Substitutions in a minibinder designed against a Sitka spruce dirigent protein

The target is a dirigent protein from Picea sitchensis: MASSLLFPTLAMGMATLVMAAAGEGEMNMVFYMHDNLIRNNDETAFPVAGMNGSSSDPGKFGTLVVFSDVINERPQMNESNSHNIVGLAKGMYVNTNPVTGLHFLMVFTVVFQSKEYNGSSLEMQGTARFDQPTSEYAVVGGTGKFRFARGYALSTTESIYRGNAVMKLNTTFRTT

The starting design is a 73-residue minibinder: SSYDDVDLKIRRDGDILYVDAKMKNEKGEDVSAKLKVQESEDGNLAILAKESDASFVELLIVLENVRQELKSQ

Here is the predicted structure of the unmutated complex.
Amino acid sequence: MASSLLFPTLAMGMATLVMAAAGEGEMNMVFYMHDNLIRNNDETAFPVAGMNGSSSDPGKFGTLVVFSDVINERPQMNESNSHNIVGLAKGMYVNTNPVTGLHFLMVFTVVFQSKEYNGSSLEMQGTARFDQPTSEYAVVGGTGKFRFARGYALSTTESIYRGNAVMKLNTTFRTT
Amino acid sequence: SSYDDVDLKIRRDGDILYVDAKMKNEKGEDVSAKLKVQESEDGNLAILAKESDASFVELLIVLENVRQELKSQ
């Protein structure tokens, strides 16, 4: 098939345009993930397994936590958390540091519930490192409107209230 | 929550904070944390070293108390 010759100038321009569009197709989203480990009937993260039956402290090497955290556009906790929900971060983290307990392998899906992206997802994996001021996660894929997504998210602690952590995720990615 | 009363002492050496924290856990037991903490220009904190029997949640509470103390200075 002579598709590369159907429009000779367009075909060469298409290769250039695809490269330029990919370079200009970066999306940036800043959102706030609310991870509550306090057992107060509002917890969103649960230790479910660990070494030698110890499953109550995420800071112990080998502790596995499953979570379903609210994601908002804003860092503020308010009485109407559901009003500004962008989506949910669903997944798990496991303590991977046997010396200090300050590293967590993060594996999770950001499922969007906003009108524009409802039902689409970003897939994330990386290490949360509390011995560094910023952690980085890879965007390893996506679904729906975010198929072929690749990129990164920079995670910092925005605030902590009684063990309810608000993590800022500054996410940059490309699709196609 | 039993984590409202954190006894916090901070000694600064440049961007390094030496933190000595004492509190009670949910069972009313004494918990202590000695932390070497680095403050970035953005105000973000990193735990460079720790000597502590605190749980992860208790460490997070200590860090927030440190953050609030720094804002008041």

The site spans target strands and adjoining loops. The binder's fourth strand lies against target Phe130 to Pro133 and reaches Thr100 and Leu102, while its helix meets target Leu37, Ile38, Asp57 to Gly59, Phe104, Phe130 and Ile160. All structures are computer models, and the effects on binding are predicted from them rather than measured. Each variant is compared with the baseline, the best design so far.

The variant p.Asn44Trp + p.Phe56Lys is expected to reduce affinity sharply. Binder Asn44 originally rests against target Pro133 and Thr156, and binder Phe56 against target Pro58, Gly59, Phe104 and Phe130. The variant cannot be placed reliably, so its contacts are unknown. A charged lysine probably suits this aromatic patch poorly, although the bulky tryptophan could also contribute.

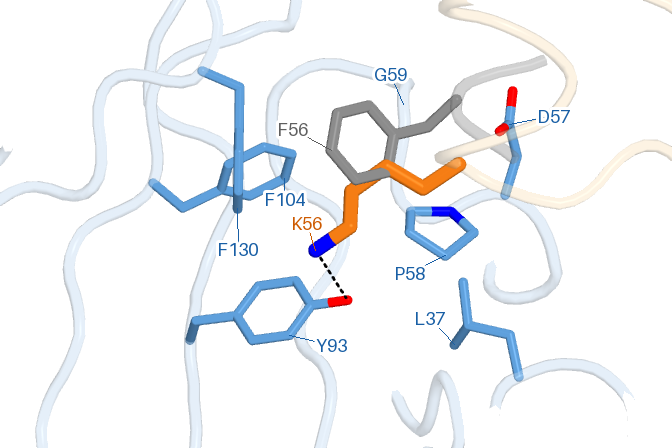
Binder p.Phe56Lys near target Pro58, Phe104 and Phe130, with the old side chain gray, the new one orange and target residues blue. The close-ups each come from a single predicted structure, whose polar contacts are dashed; the text counts only contacts that most of the models share.

Predicted affinity falls steeply with p.Ala46Met + p.Glu64Arg. In the baseline, binder Ala46 fits against target Asp131, Gln132 and Pro133, and the helix residue Glu64 hydrogen-bonds to the backbone of target Ile160. Again no dependable binding mode emerges. Added bulk on the strand or reversed charge on the helix could be responsible.

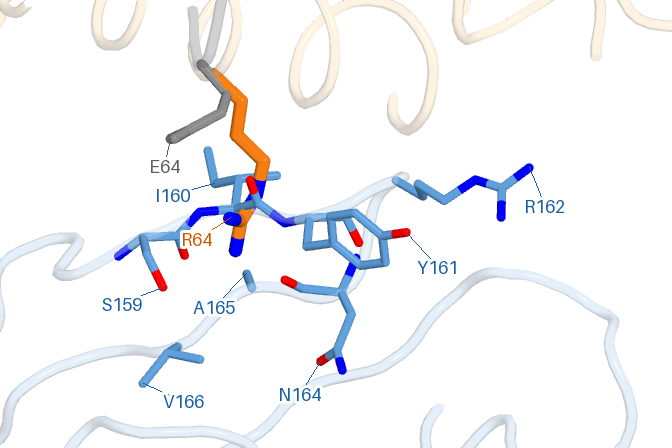
Binder p.Glu64Arg, overlaid on the baseline pose, near target Ile160, Tyr161 and Arg162.

With p.Ser40Met + p.Ser55Tyr, predicted affinity drops markedly. The new loop tyrosine reaches target Ile38, Arg39, Asp57 and Pro58, where serine only grazed Asp57, but binder position 40 loses target Pro133. The binder shifts, gaining N-terminal contacts with target Ser159 and Ile160 while shedding others along its fourth strand. The gains apparently do not offset the losses.

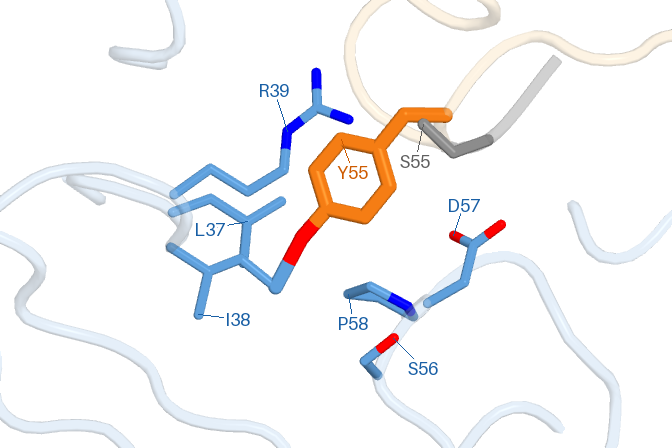
Binder p.Ser55Tyr beside target Ile38, Arg39, Asp57 and Pro58.

The variant p.Asp4Tyr + p.Arg67Tyr is expected to enhance affinity and becomes the baseline. Binder Tyr4 lies against target Arg162, replacing a salt bridge. On the helix, Tyr67 covers target Thr157 and Ile160, whereas arginine only brushed Thr157. Binder Glu64 also gains contact with target Tyr161, and its hydrogen bond moves from the target backbone at Ile160 to Arg162. Better nonpolar coverage of Ile160 may help, but neither substitution is tested alone.

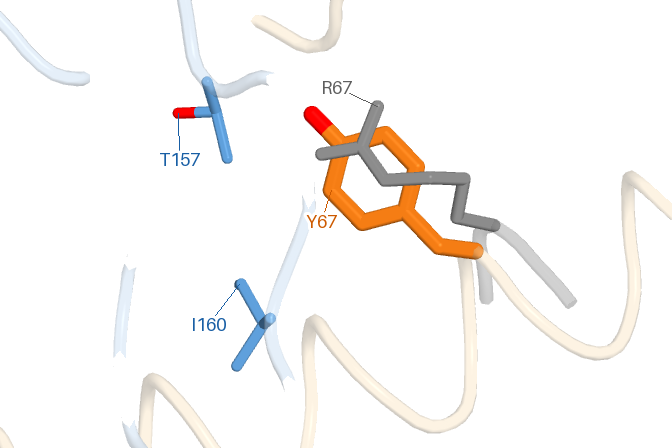
Binder p.Arg67Tyr with target Thr157 and Ile160.

Predicted affinity rises with p.Asp42Glu + p.Tyr67Met, and both substitutions join Tyr4 in the baseline. Neither acid at binder loop position 42 makes a persistent target contact. Binder Met67 keeps target Ile160 but gives up Thr157. A flexible nonpolar chain may fit the isoleucine better, though the contacts alone do not explain the gain.

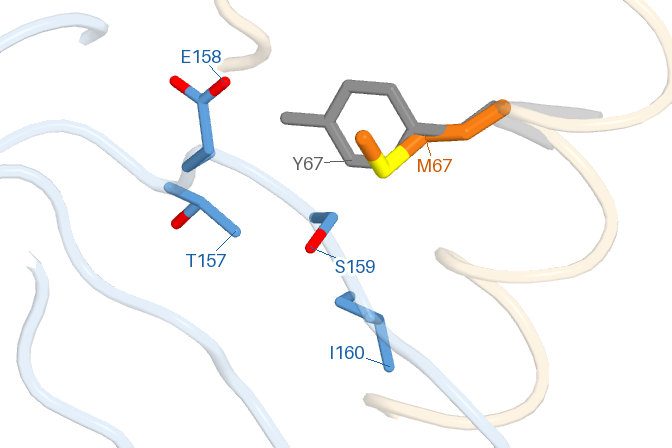
Binder p.Tyr67Met alongside target Thr157 to Ile160.

A large fall in predicted affinity follows p.Glu64Met + p.Met67Val. Binder Glu64 in this baseline touches target Ile160 and Tyr161 and hydrogen-bonds to the backbone of Arg162 and Gly163. Methionine lacks those bonds and lies against target Thr157, Ser159 and Ile160, while the shorter binder Val67 no longer reaches Ile160. Both the lost polar anchoring and the lost packing probably matter.

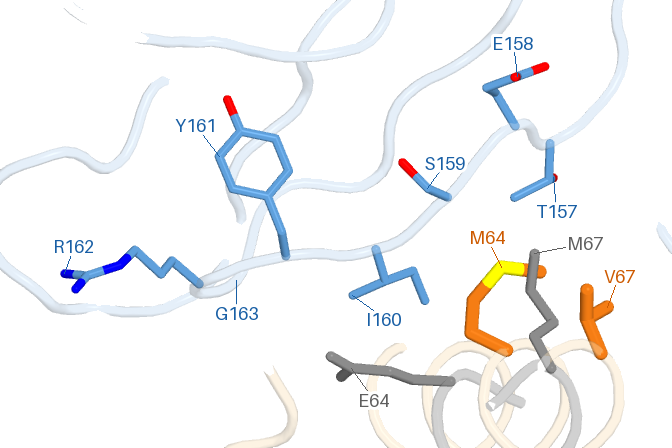
Binder p.Glu64Met + p.Met67Val along target Thr157 to Gly163.

The pair p.Tyr3Asp + p.Ile47Leu is expected to reduce affinity. Binder position 3 has no lasting target contact in either form. Like isoleucine, binder Leu47 touches target Leu102 and shares a main-chain hydrogen bond with Phe130. Its neighbor Ala46 loses target Asp131, which suggests an altered strand fit but leaves the cause uncertain.

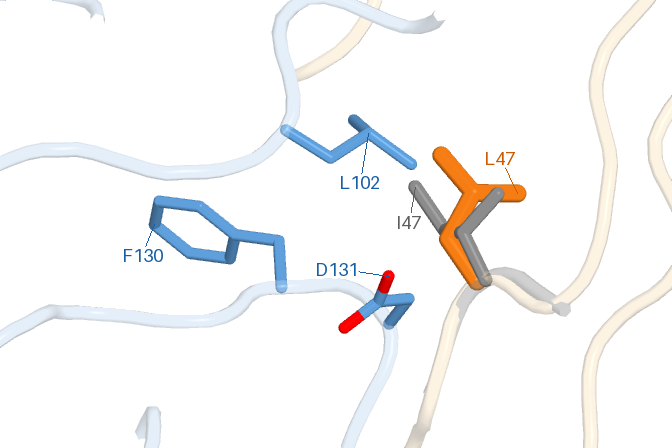
Binder p.Ile47Leu with target Leu102, Phe130 and Asp131.

For p.Lys50Arg + p.Glu64Asp, predicted affinity falls sharply, although both charges are preserved. Binder Arg50 retains the hydrogen bond to the backbone of target Thr100 but leaves Leu102. Binder Asp64 keeps only target Ile160, losing Tyr161 and the bonds to Arg162 and Gly163. Being one methylene shorter, aspartate probably cannot reach that loop.

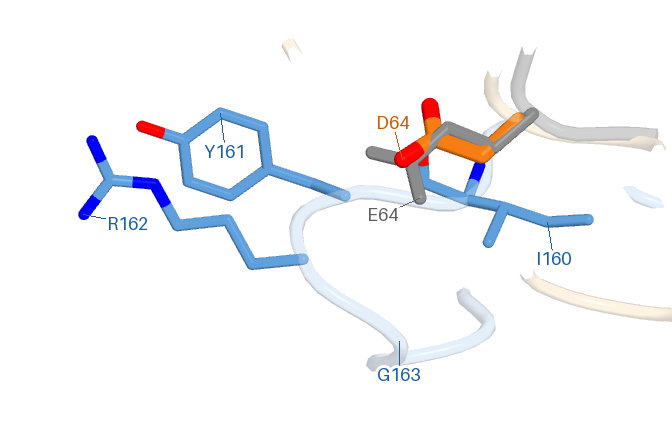
Binder p.Glu64Asp near target Ile160 to Gly163.

The substitutions p.Tyr3Leu + p.Leu59Tyr lower predicted affinity. Binder Leu3 gains a contact with target Arg162, while on the helix Tyr59 loses the leucine's marginal contact with target Leu102. These small changes offer no clear explanation.

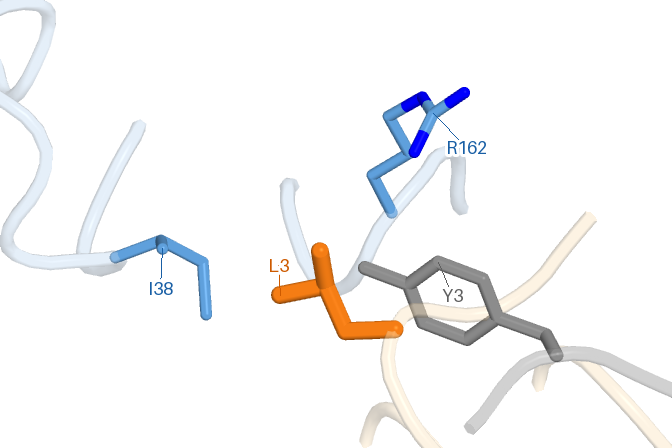
Binder p.Tyr3Leu near target Ile38 and Arg162, with the baseline overlaid on the new pose.

Affinity is expected to fall substantially with p.Ser40Ala + p.Glu64Gln. Binder Ala40 loses target Pro133, and binder Gln64 trades all the glutamate's contacts for target Thr157. The binder moves, forming a main-chain bond between its Leu45 and target Asp131 while its Asn44 and Ala46 lose contacts. Glutamine matches glutamate in length, so the carboxylate itself may matter, although the missing serine hydroxyl could also drive the shift.

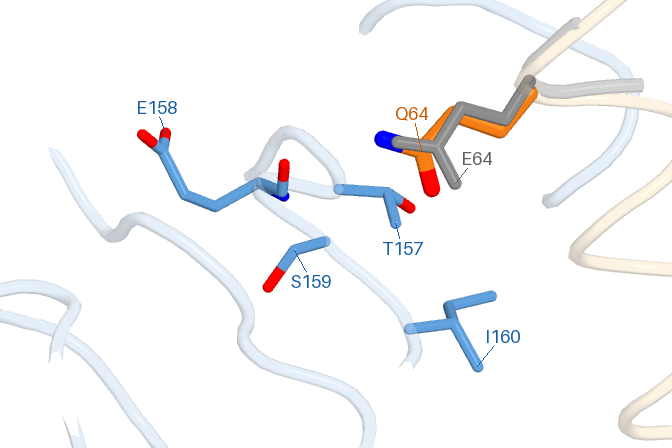
Binder p.Glu64Gln near target Thr157 to Ile160, with the baseline overlaid on the new pose.

The variant p.Leu63Phe + p.Met67Arg is expected to reduce affinity greatly. Binder Phe63 still meets target Ile160, but binder Arg67 leaves it to hydrogen-bond with the target backbone at Thr157 and Glu158. Binder Glu64 also loses its bond to target Gly163. The new polar contacts seem a poor exchange, and the larger ring may disturb how the helix sits.

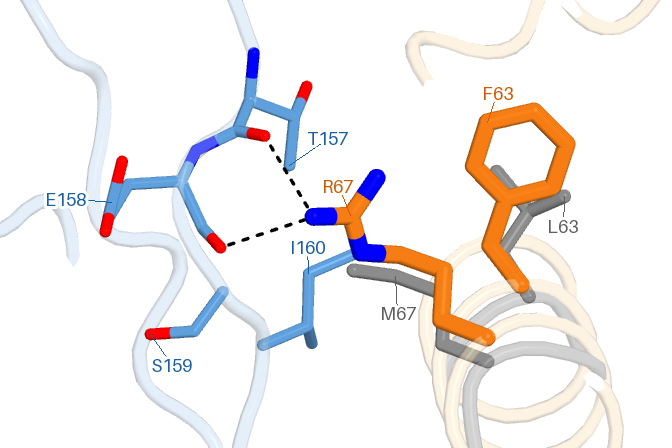
Binder p.Leu63Phe + p.Met67Arg beside target Thr157 to Ile160.

Predicted affinity falls far below the baseline with p.Ile61Ala + p.Leu63Trp. Binder position 61 loses a faint contact with target Gly163, and position 63 switches from target Ile160 to Asp131. Binder Val57 loses target Leu37, and binder Glu64 its bond to target Gly163. The indole may be too large here, or the alanine may weaken support for the helix.

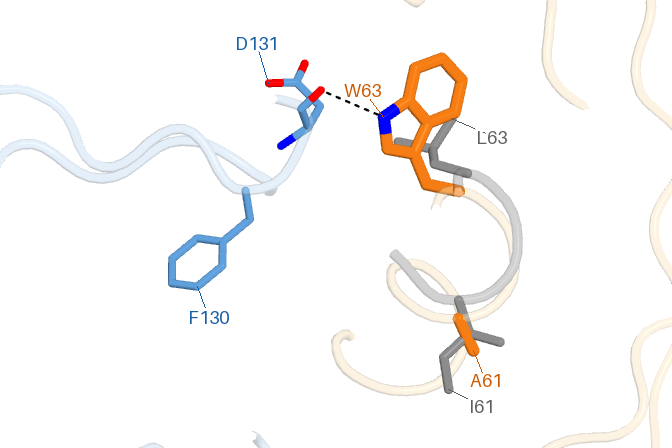
Binder p.Ile61Ala + p.Leu63Trp with target Phe130 and Asp131, the baseline overlaid on the new pose.

Introducing p.Ala46Arg + p.Leu60Arg strongly reduces predicted affinity. Binder Arg46 keeps the alanine's partners, target Asp131 to Pro133. Binder Arg60 retains target Ile160, adds Leu37 and Ala165, and forms a salt bridge with Asp35 and a hydrogen bond to its backbone. These contacts do not account for the loss; crowding or the cost of burying charge might.

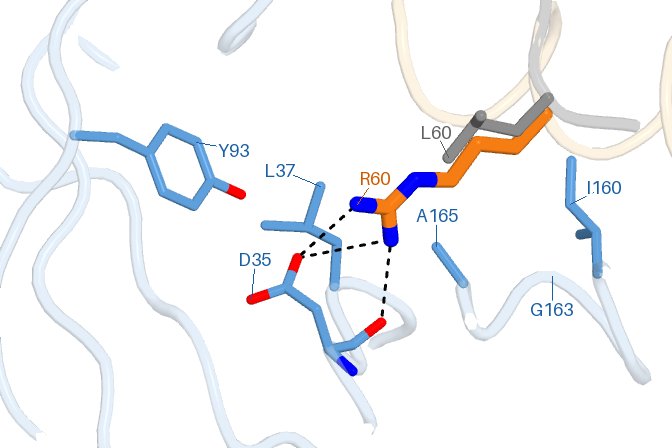
Binder p.Leu60Arg among target Asp35, Leu37, Ile160 and Ala165.

With p.Tyr3Met + p.Ala46Phe, predicted affinity falls. Binder position 3 still has no stable partner, and Phe46 keeps target Asp131 to Pro133. However, binder Asn44 loses target Pro133 and Thr156, and binder Met67 loses target Ile160. The ring may prop the two surfaces apart.

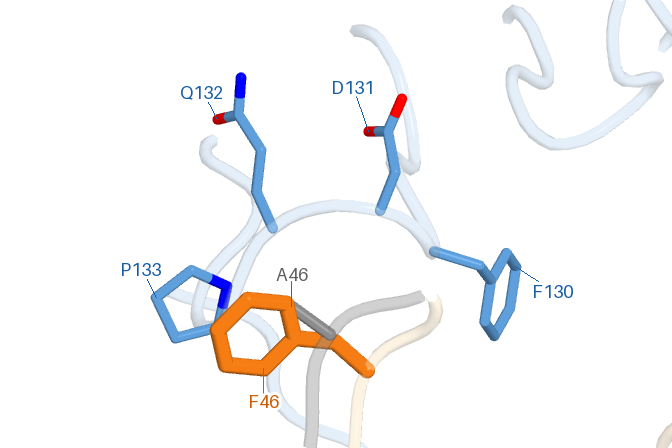
Binder p.Ala46Phe against target Phe130 to Pro133.

Predicted affinity is essentially unchanged by p.Leu48Met + p.Leu63Ile, and the baseline stays. Binder position 48 only skims target Asp131 in either form, and binder Ile63 preserves the contact with target Ile160. Aliphatic chains of similar size appear interchangeable here.

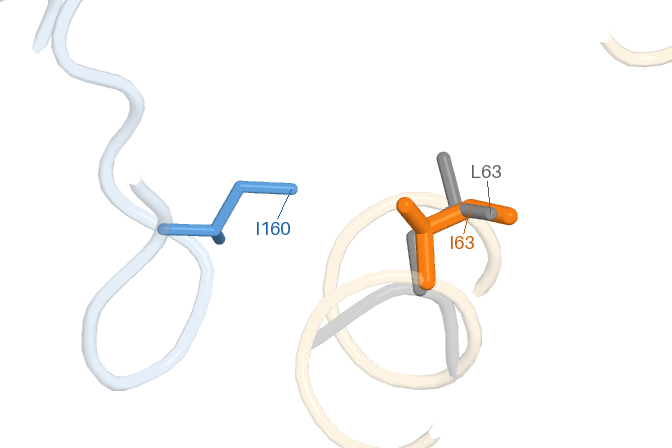
Binder p.Leu63Ile next to target Ile160.

The variant p.Leu45Met + p.Leu63Met leaves predicted affinity about level and is not carried forward. Binder Met45 stays at the fringe of target Gln132 and Pro133 and now grazes Phe130, while binder Met63 touches target Ile160 more lightly than leucine. Both positions seem to tolerate a flexible nonpolar replacement.

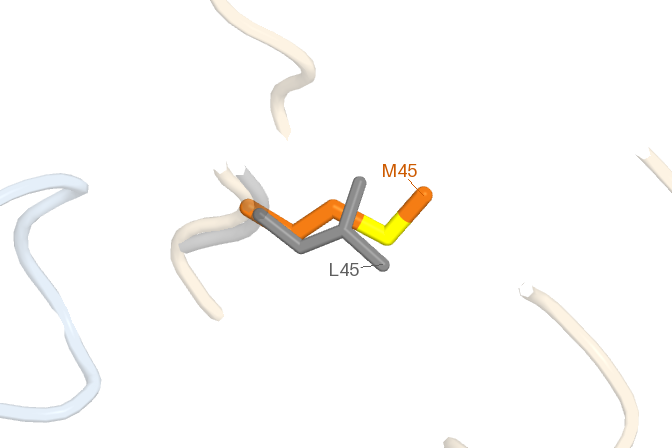
Binder p.Leu45Met, with no target residue near enough to draw.

The best design overall carries p.Asp4Tyr + p.Asp42Glu + p.Arg67Met, with a confidently modelled interface and higher predicted affinity than the start: SSYYDVDLKIRRDGDILYVDAKMKNEKGEDVSAKLKVQESEEGNLAILAKESDASFVELLIVLENVMQELKSQ

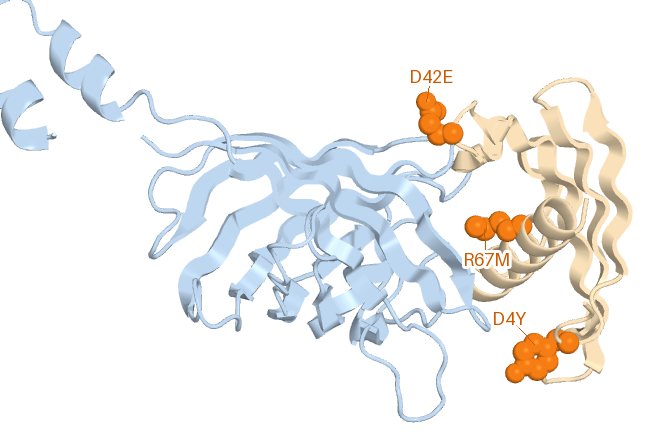
The final complex, with the target pale blue, the binder pale orange and side chains that differ from the start as orange spheres.

The predictions favor a binder that pairs a strand with target Phe130 and covers target Ile160 with a helix, although paired substitutions make each positional preference an inference. On the binder's strands, they favor Ser40 and Asn44 at target Pro133, a small Ala46 against the same loop, and Ile47 and Lys50 touching target Leu102 while bonding to the target backbone. On the binder's helix, they favor aromatic Phe56 beside target Phe104 and Phe130, Val57 at target Leu37 and Ile38, and medium-sized nonpolar chains at positions 60, 63 and 67 around target Ile160. Binder Glu64 appears to need both its length and its carboxylate to engage the backbone of target Arg162 and Gly163, since every variant replacing it has much lower predicted affinity. In the binder, the predictions disfavor bulk at position 46, aromatic rings at 63 and positive charge at 56, 60 or 67, even where such changes add contacts.